# Fitting a nanobody to a helical face of a ferredoxin

This site on a bacterial 2Fe-2S ferredoxin poses a problem of mixed chemistry. Its helices expose alanine, tyrosine and proline among charges of both signs, so a binder has to cover the nonpolar surface without burying a charge that has no partner.

The target: MDALSTCIETLGLNKIQRHVFICADQTQPKCCDKATSLDAWAYLKRRLKELQLDIPTATNPAPIFRTKANCLRVCQQGPILVVYPDGVWYHSAVPQVIERIIQDHLIGNQIVQDYAFLVHPLSGLSAVAPPETSPPSDS

The starting nanobody: QVQLQESGGGLVQAGGSLRLSCKASGITVSEVINTWYRQAPGKERELVALITKSGVIITVDSVKGRFTISRDNVQNTVYLEMNNLKPEDTAVYYCNAWDDETDDDYWGQGTQVTVSS

Backbone model:
């Protein structure tokens, strides 16, 4: 088994049902200062790990993935956090708010209304066909 | 070479107060996330209070308003101030330091807190 196949199995990449993105470590800290955003990012990682939500387990085979992004293009009222495919965008995602998002939204399937500023689920898109297994044609 | 040493536990009557200390060596407490956990007999370890690198504090609802986590960067020590103690607070209390850049976890040996009714 090659290194990428090992990553897929270990991380459960083909089992993800939710992916959390948070604006952190920004080159230009327009939405909030960098220390605040890195604090929020560290808290998110820690809590998902503690709750065993970030890797597949026997009781929770669908891990919640998390990624820090240098910019989510919403440059105010940070940290900005979005949950996909739910399409729920949160402002002011400091650790206290992240804890509510984890418990109420990620575990309990209830949007944290106080901090949600957009709900636009990613649904109804056509499936993208997997690449063909035949040799590539001349490019 | 990283060591966390808890102290300040003991027996106290309900309504009383204790201050737990976690002296760190080999790491700098302001450069990691510090957490107090507790474990009662027959139960899983649970988070009690956490302080982030920038000083943001999270306290679980069951102890909010009664317990306060703090950090003394000069003494390189993390504290848990416990007030209005209840018998259900009886547990072994552990301090933890987590370096989010290296993903290294460090644990103390634990200190017993017993609250009599």
């Amino acid at each position: 088994m090659d290194a990428l196949s090992t990553c897929i199995e270990t991380l459960g990449l083909n089992k993800i049902q939710r992916h959390v993105f948070i604006c952190a470590d920004q080159t230009q800290p327009k939405c909030c200062d960098k220390a605040t955003s890195l604090d929020a990012w560290a808290y998110l990682k820690r809590r998902l790990k503690e709750l065993q939500l970030d890797i597949p387990t026997a009781t929770n085979p669908a891990p919640i993935f998390r990624t820090k992004a240098n910019c989510l293009r919403v440059c105010q009222q940070g940290p900005i956090l979005v949950v996909y495919p739910d399409g729920v965008w949160y402002h002011s995602a400091v650790p206290q708010v992240i804890e509510r998002i984890i418990q109420d939204h990620l575990i309990g399937n209830q949007i944290v209304q106080d901090y949600a500023f957009l709900v636009h689920p990613l649904s109804g898109l056509s499936a993208v066909a997997p690449p063909e297994t035949s040799p590539p044609s001349d490019s | 070479q990283v060591q966390l040493q808890e102290s300040g536990g003991g027996l106290v009557q309900a309504g009383g107060s204790l201050r737990l200390s976690c002296k760190a060596s080999g790491i700098t407490v302001s450069e990691v996330i510090n957490t107090w956990y507790r474990q009662a007999p027959g139960k899983e370890r649970e988070l009690v209070a956490l302080i982030t690198k920038s000083g943001v504090i999270i306290t679980v609802d069951s102890v909010k308003g009664r317990f306060t986590i703090s950090r003394d960067n000069v003494q390189n020590t993390v504290y848990l101030e416990m007030n209005n103690l209840k018998p259900e607070d009886t547990a072994v209390y552990y301090c933890n330091a987590w370096d989010d850049e290296t993903d290294d976890d460090y644990w103390g040996q634990g200190t017993q807190v017993t609250v009599s009714s």

Numbering runs sequentially along each chain and follows no antibody scheme. All structures and outcomes here come from calculation, not from experiment.

## The CDR loops along the central helix

The first mutant carries I58→V and D105→I. In the starting binder, I58 of CDR2 rests against target Y43, P95 and Q96, while D105 of CDR3 forms a salt bridge with target R46. The pair scores far below the start, and no reliable complex is predicted. Taking a counter-charge away from the arginine is a plausible cause, although this mutant cannot separate the two swaps.

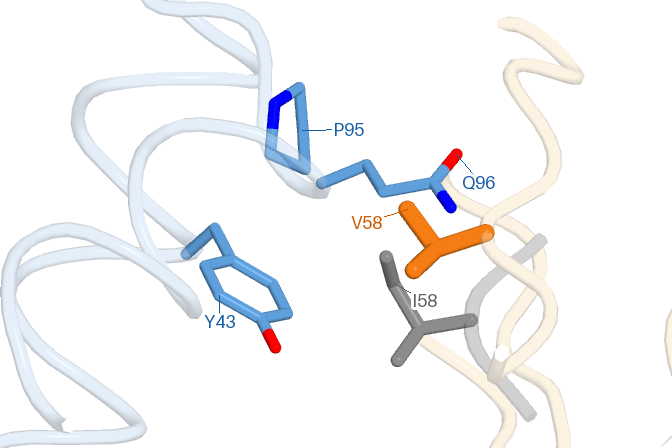
Binder I58→V beside target Y43, P95 and Q96, with the old side chain gray, the new one orange and target residues blue. Only one of the repeated predictions is pictured each time, with dashes for its possible hydrogen bonds; the text follows the consensus of the predictions, so the two can differ.

Next come I33→R, L50→Y, D103→A and D105→L. Binder I33, in CDR1, touches target A42, L50 lies against target Y43, and the two aspartates pair with target K49 and R46, respectively. The calculation strongly disfavors the set and finds no convincing placement for it. Removing two acids and adding an arginine probably makes a poor match for this basic stretch of helix.

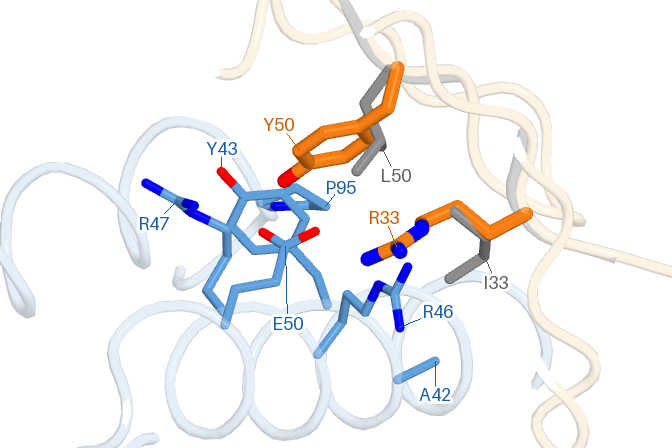
Binder I33→R and L50→Y, overlaid on the earlier pose, near target A42, Y43, R46 and R47.

V56→S and W98→T alter the binder valine that meets target P95 and the CDR3 tryptophan that covers target A42 and R46. This mutant also falls far below the start, with no trustworthy pose. Both replacements are smaller and carry a hydroxyl, so lost nonpolar packing is the likely cost.

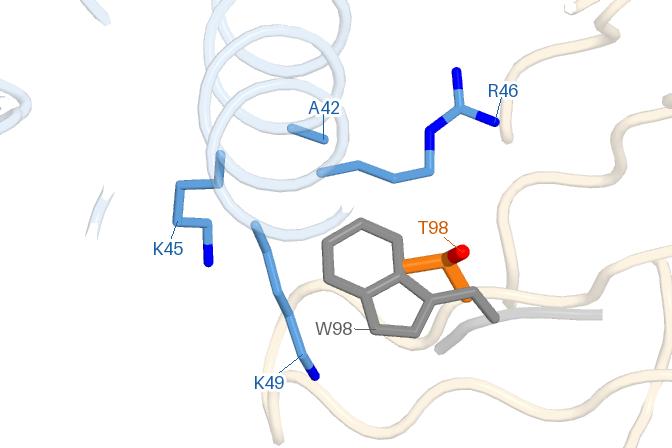
Binder W98→T with target A42, K45, R46 and K49.

I58→V returns, now with I33→M, changing the isoleucines that sit on the target's Y43, P95 and Q96 patch and on its A42. This combination is favored and becomes the running best, so both swaps carry forward. M33 reaches target Y43 and R46 as well as A42, while V58 keeps the isoleucine's partners. The long, flexible methionine may fill the space better, though neither swap is tested alone. Since valine is acceptable here, suspicion for the first mutant shifts toward D105→I.

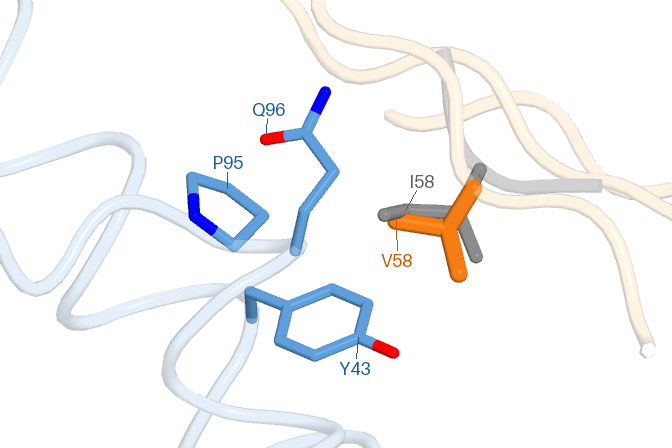
Binder I58→V against target Y43, P95 and Q96.

## Around the target's Y43 and R46

L50→Y, on its own, replaces the CDR2 leucine lying against target Y43. It scores below the running best. The new tyrosine still contacts Y43 but gains no other partner, and binder K53 loses a backbone hydrogen bond to target D39. Perhaps the larger ring nudges the loop out of position.

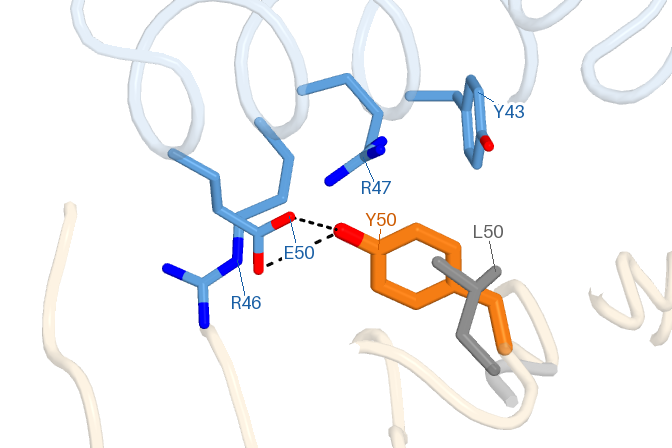
Binder L50→Y among target Y43, R46, R47 and E50.

V58→I restores the original residue over target Y43, P95 and Q96, and W98→F shrinks the ring over target A42 and R46. The calculation disfavors the pair. I58 does not contact Y43 here, binder M33 and V56 leave target A42 and P95, and binder K53 loses its bond to target D39. CDR3 picks up contacts with target K45, including one from F98, but these apparently do not repay the losses.

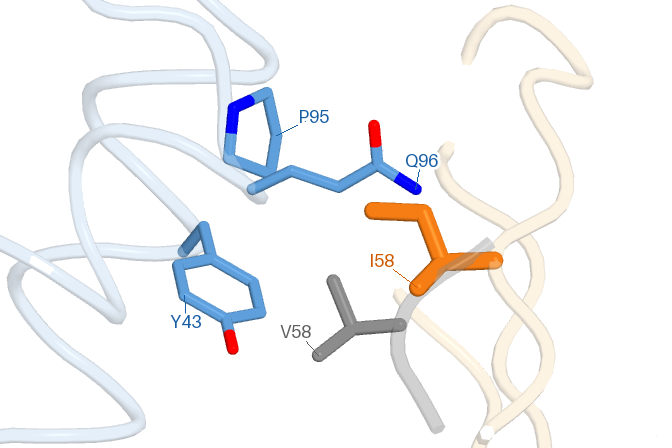
Binder V58→I next to target Y43, P95 and Q96.

Another mutant combines L50→I, T52→A, I57→Y and D103→N. Beforehand, L50 touches target Y43, T52 hydrogen-bonds to target D39, I57 makes a backbone hydrogen bond to target Q96, and D103 pairs with target K49. The result scores below the running best. I50 and Y57 preserve the old contacts, but A52 has no hydroxyl to offer D39, binder K53 loses its bond there too, and N103 only grazes K49. The missing polar interactions are the simplest explanation.

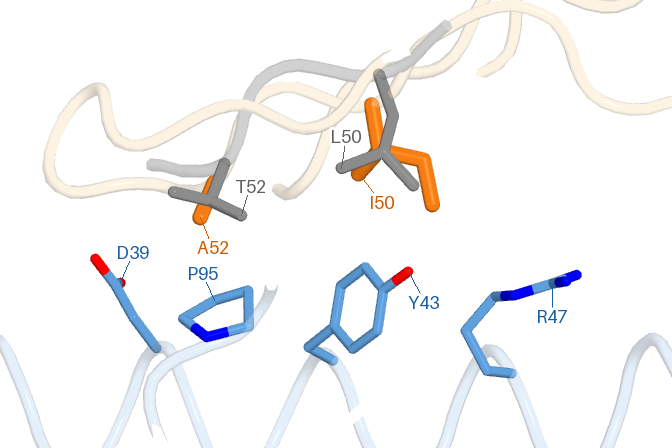
Binder T52→A and L50→I with target D39, Y43, R47 and P95.

V56→N puts an amide where valine meets target P95, alongside W98→F over target A42 and R46. This too is disfavored. N56 leaves the proline and merely brushes target D39. CDR3 again gains contacts with target K45, while binder I57, V58 and N96 lose interactions with target Q96, Y43 and R46, respectively. The pattern suggests a small shift of the binder at the expense of CDR2.

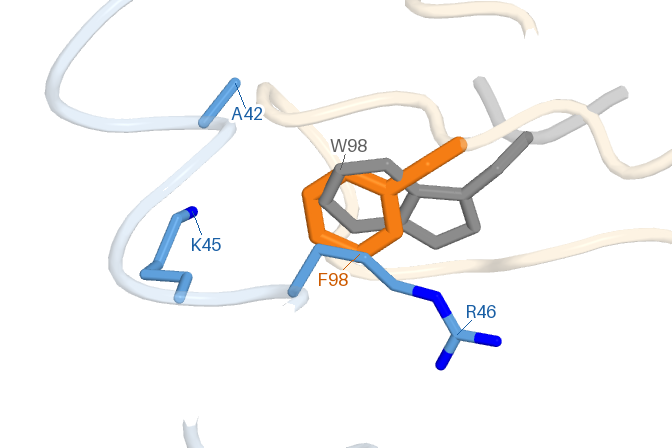
Binder W98→F beside target A42, K45 and R46.

## The charged contacts

T52→P, V56→T, N96→P and D105→Q affect both ends of the site. T52 bonds to target D39 and V56 touches target P95, while N96 and D105 both hold target R46. The mutant scores far below the running best and yields no dependable complex. Proline has neither a polar side chain nor a backbone NH, so it could disturb the binder's own strands as well as those hydrogen bonds.

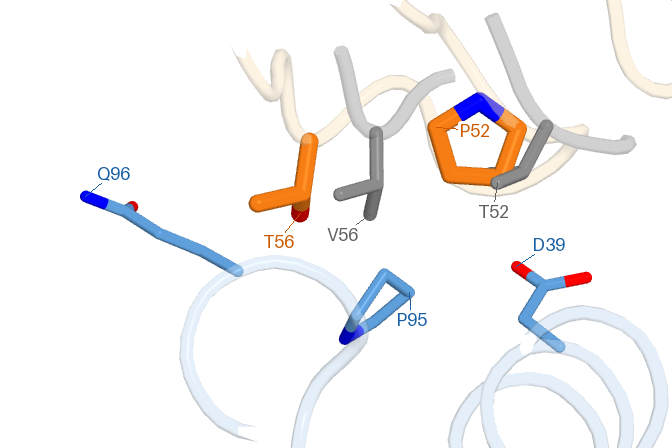
Binder T52→P and V56→T near target D39, P95 and Q96.

V56→T next accompanies D100→N, D103→R and D105→M. The valine sits on target P95, D100 lies against target A42, and the other aspartates bridge to target K49 and R46. The calculation heavily disfavors this set, leaving its placement uncertain. CDR3 gives up three negative charges and gains a positive one, which probably sits badly opposite lysine and arginine.

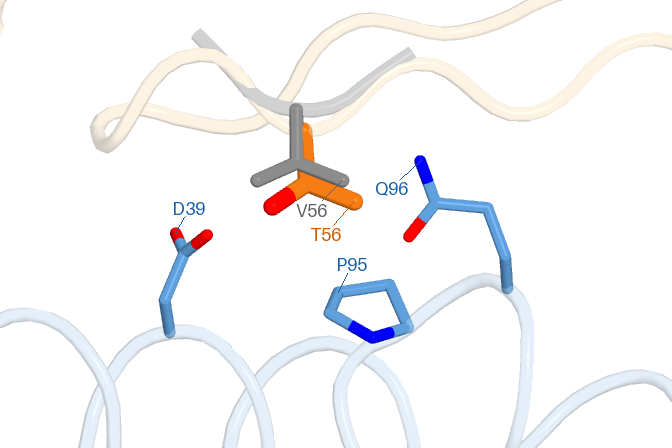
Binder V56→T, overlaid on the earlier pose, with target D39, P95 and Q96.

L50→Q and V58→S make two of the binder's contacts with target Y43 polar, V58 also being a partner of target P95 and Q96. With them come S54→K, at a serine bonded to target D39, and D105→G, at the bridge to target R46. The mutant lands far below the running best. It is modelled in a different pose, with Q50 against target P56 and T57 and the other new residues making little or no contact. Too many anchors seem to have gone for the original pose to hold.

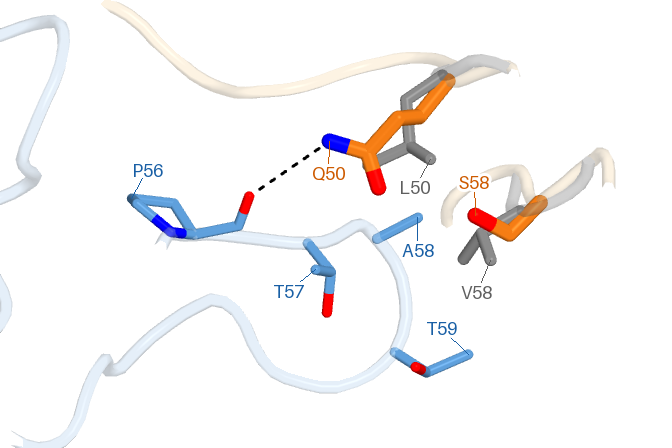
Binder V58→S and L50→Q near target P56, T57, A58 and T59, with the earlier binder overlaid on the mutant's pose.

D105→T changes only the aspartate paired with target R46. It is disfavored by the calculation, and the threonine finds no lasting contact. This is the cleanest evidence that the salt bridge contributes, since a short, neutral side chain cannot balance the arginine's charge.

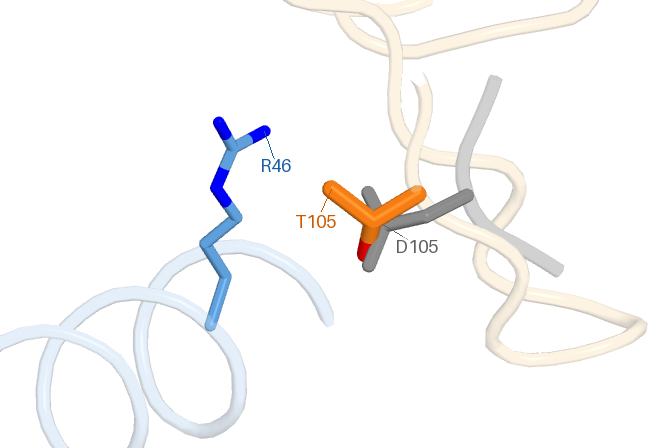
Binder D105→T opposite target R46.

M33→R, L50→V, T52→R and D105→L are then made together. M33 spans target A42, Y43 and R46, and the other three meet target Y43, D39 and R46 in turn. The mutant scores far below the running best, without a credible pose. Two bulky cations in close quarters, on top of the lost salt bridge, are probably more than the interface can accommodate.

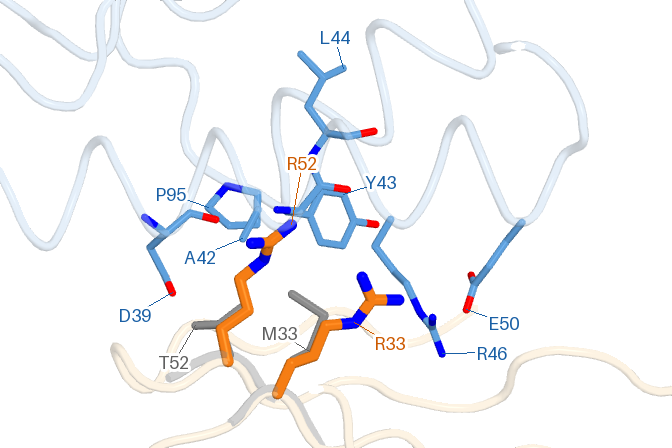
Binder T52→R and M33→R, overlaid on the earlier pose, around target D39, A42, Y43 and R46.

## The target's P95 patch and D39 edge

V56→F enlarges the CDR2 residue whose partner is target P95. The calculation favors it, and it joins the running best. The ring extends over target T36, V94, P95 and Q96. Broader packing by a flat, nonpolar side chain appears to outweigh two losses, the contact of binder M33 with target R46 and the bond from binder K53 to target D39.

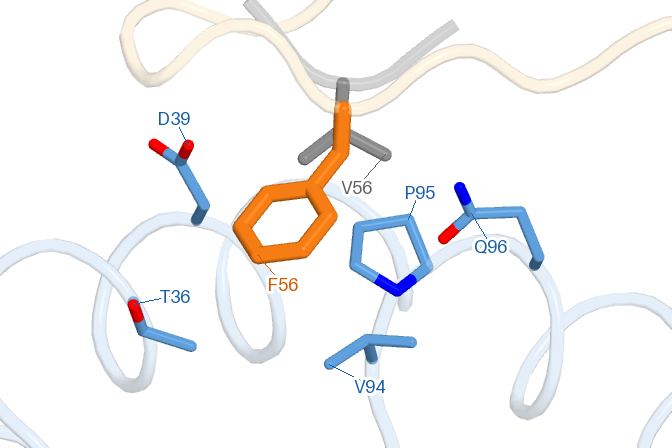
Binder V56→F with target T36, D39, V94, P95 and Q96.

On that background come T52→S, F56→H, V58→I and W98→F. T52 bonds to target D39 and touches P95, F56 covers the proline's surroundings, V58 stretches from target Y43 to E99, and W98 lies over target A42 and R46. Conservative as each swap looks, the set is strongly disfavored. S52 keeps the hydrogen bond, but H56 loses target T36 and Q96, I58 loses E99, and F98 loses A42. Several small packing losses probably add up, despite new polar contacts with target D39 and K45.

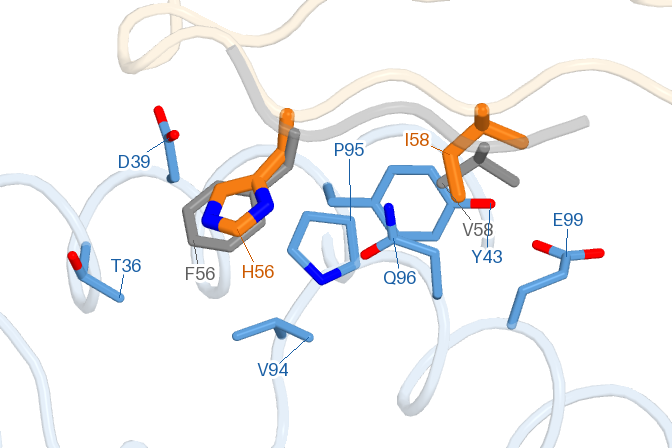
Binder F56→H and V58→I near target T36, Y43, V94, P95, Q96 and E99.

The next mutant has L50→I at target Y43, F56→N at the P95 patch, I57→W at the backbone bond to target Q96, and N96→R at the hydrogen bond to target R46. It scores far below the running best. I50 and W57 retain their partners, while N56 bonds to target D39 but keeps only P95 from the ring's footprint. Binder R96 bridges to target E50, yet also sits close to the positive R46. Repulsion and reduced packing likely outweigh the new bonds.

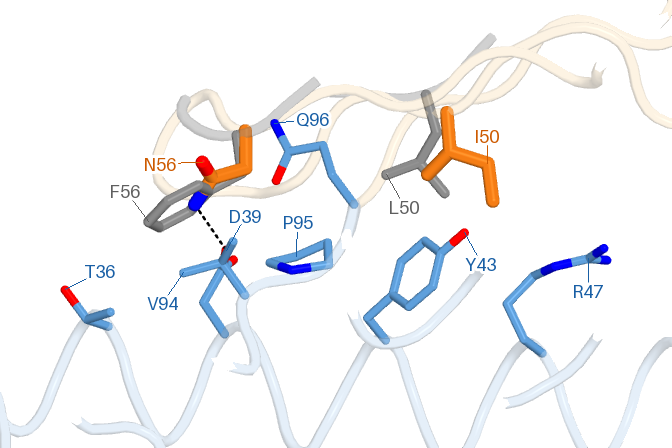
Binder F56→N and L50→I with target D39, Y43, R47 and P95.

T52→S, K53→A and G55→N lie around target D39, which T52 hydrogen-bonds and the other two only skim. They come with D100→R, at a CDR3 residue resting on target A42. This mutant scores above the running best and replaces it, with all four swaps kept. R100 lies along target L38, D39 and A42 and forms a salt bridge with D39. S52 preserves the hydroxyl bond, A53 adds a backbone bond to the same aspartate, and N55 has no stable contact. Fuller pairing of D39 plausibly explains the gain, even though binder M33 leaves target A42 and Y43 and binder I57 loses its bond to target Q96. No single swap can take the credit.

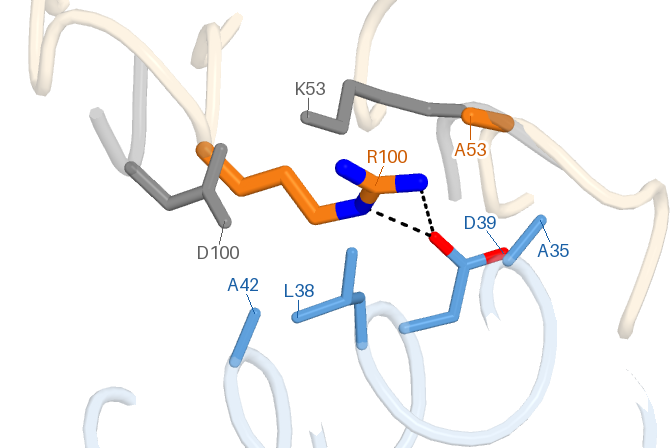
Binder D100→R and K53→A beside target A35, L38, D39 and A42.

L50→T, F56→V, I57→V and W98→Q all reduce side-chain size. L50 contacts target Y43, F56 covers target T36, V94 and P95, I57 just reaches target Q96, and W98 spans target A42 and R46. The calculation disfavors them by a wide margin. T50 stays on Y43, but V56 no longer reaches T36, and both Q98 and binder R100 lose A42. Thinner nonpolar coverage is again the likely cause.

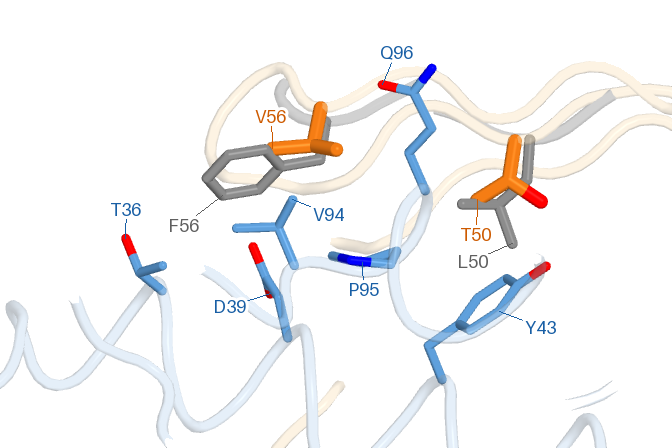
Binder F56→V and L50→T near target T36, Y43, V94 and P95.

## The whole interface

The best design overall carries I33→M, T52→S, K53→A, G55→N, V56→F, I58→V and D100→R. It scores far above the start, and its interface is predicted with confidence.

Its sequence: QVQLQESGGGLVQAGGSLRLSCKASGITVSEVMNTWYRQAPGKERELVALISASNFIVTVDSVKGRFTISRDNVQNTVYLEMNNLKPEDTAVYYCNAWDRETDDDYWGQGTQVTVSS

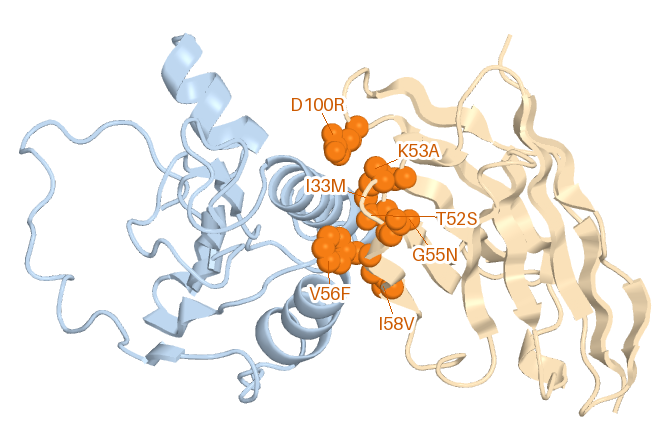
The final complex, with the target pale blue, the binder pale orange and side chains that differ from the start as orange spheres.

The predictions favor broad nonpolar coverage with matched charges on either side. For packing, they prefer phenylalanine at binder position 56, over target T36, V94 and P95, and leucine over tyrosine at position 50, against target Y43. Single swaps support both choices. Binder W98, V58 and M33 also belong to the favored combination, though they were only ever changed in company.

At the basic end, the predictions favor an acid at binder position 105 to pair with target R46, with neutral N96 bonding to that arginine and framework Y37 to target E50. At the acidic end, they favor surrounding target D39 with small hydroxyl side chains at binder positions 52 and 54, backbone hydrogen bonds from CDR2, and an arginine at position 100.

They argue against removing the acid at binder position 105, shrinking the rings at 56 and 98, and putting proline or arginine at 52 or 96, or arginine at 33, although all but the first of these warnings rest on combined swaps. Added positive charge appears to suit this target beside D39, and to be a liability where it crowds R46.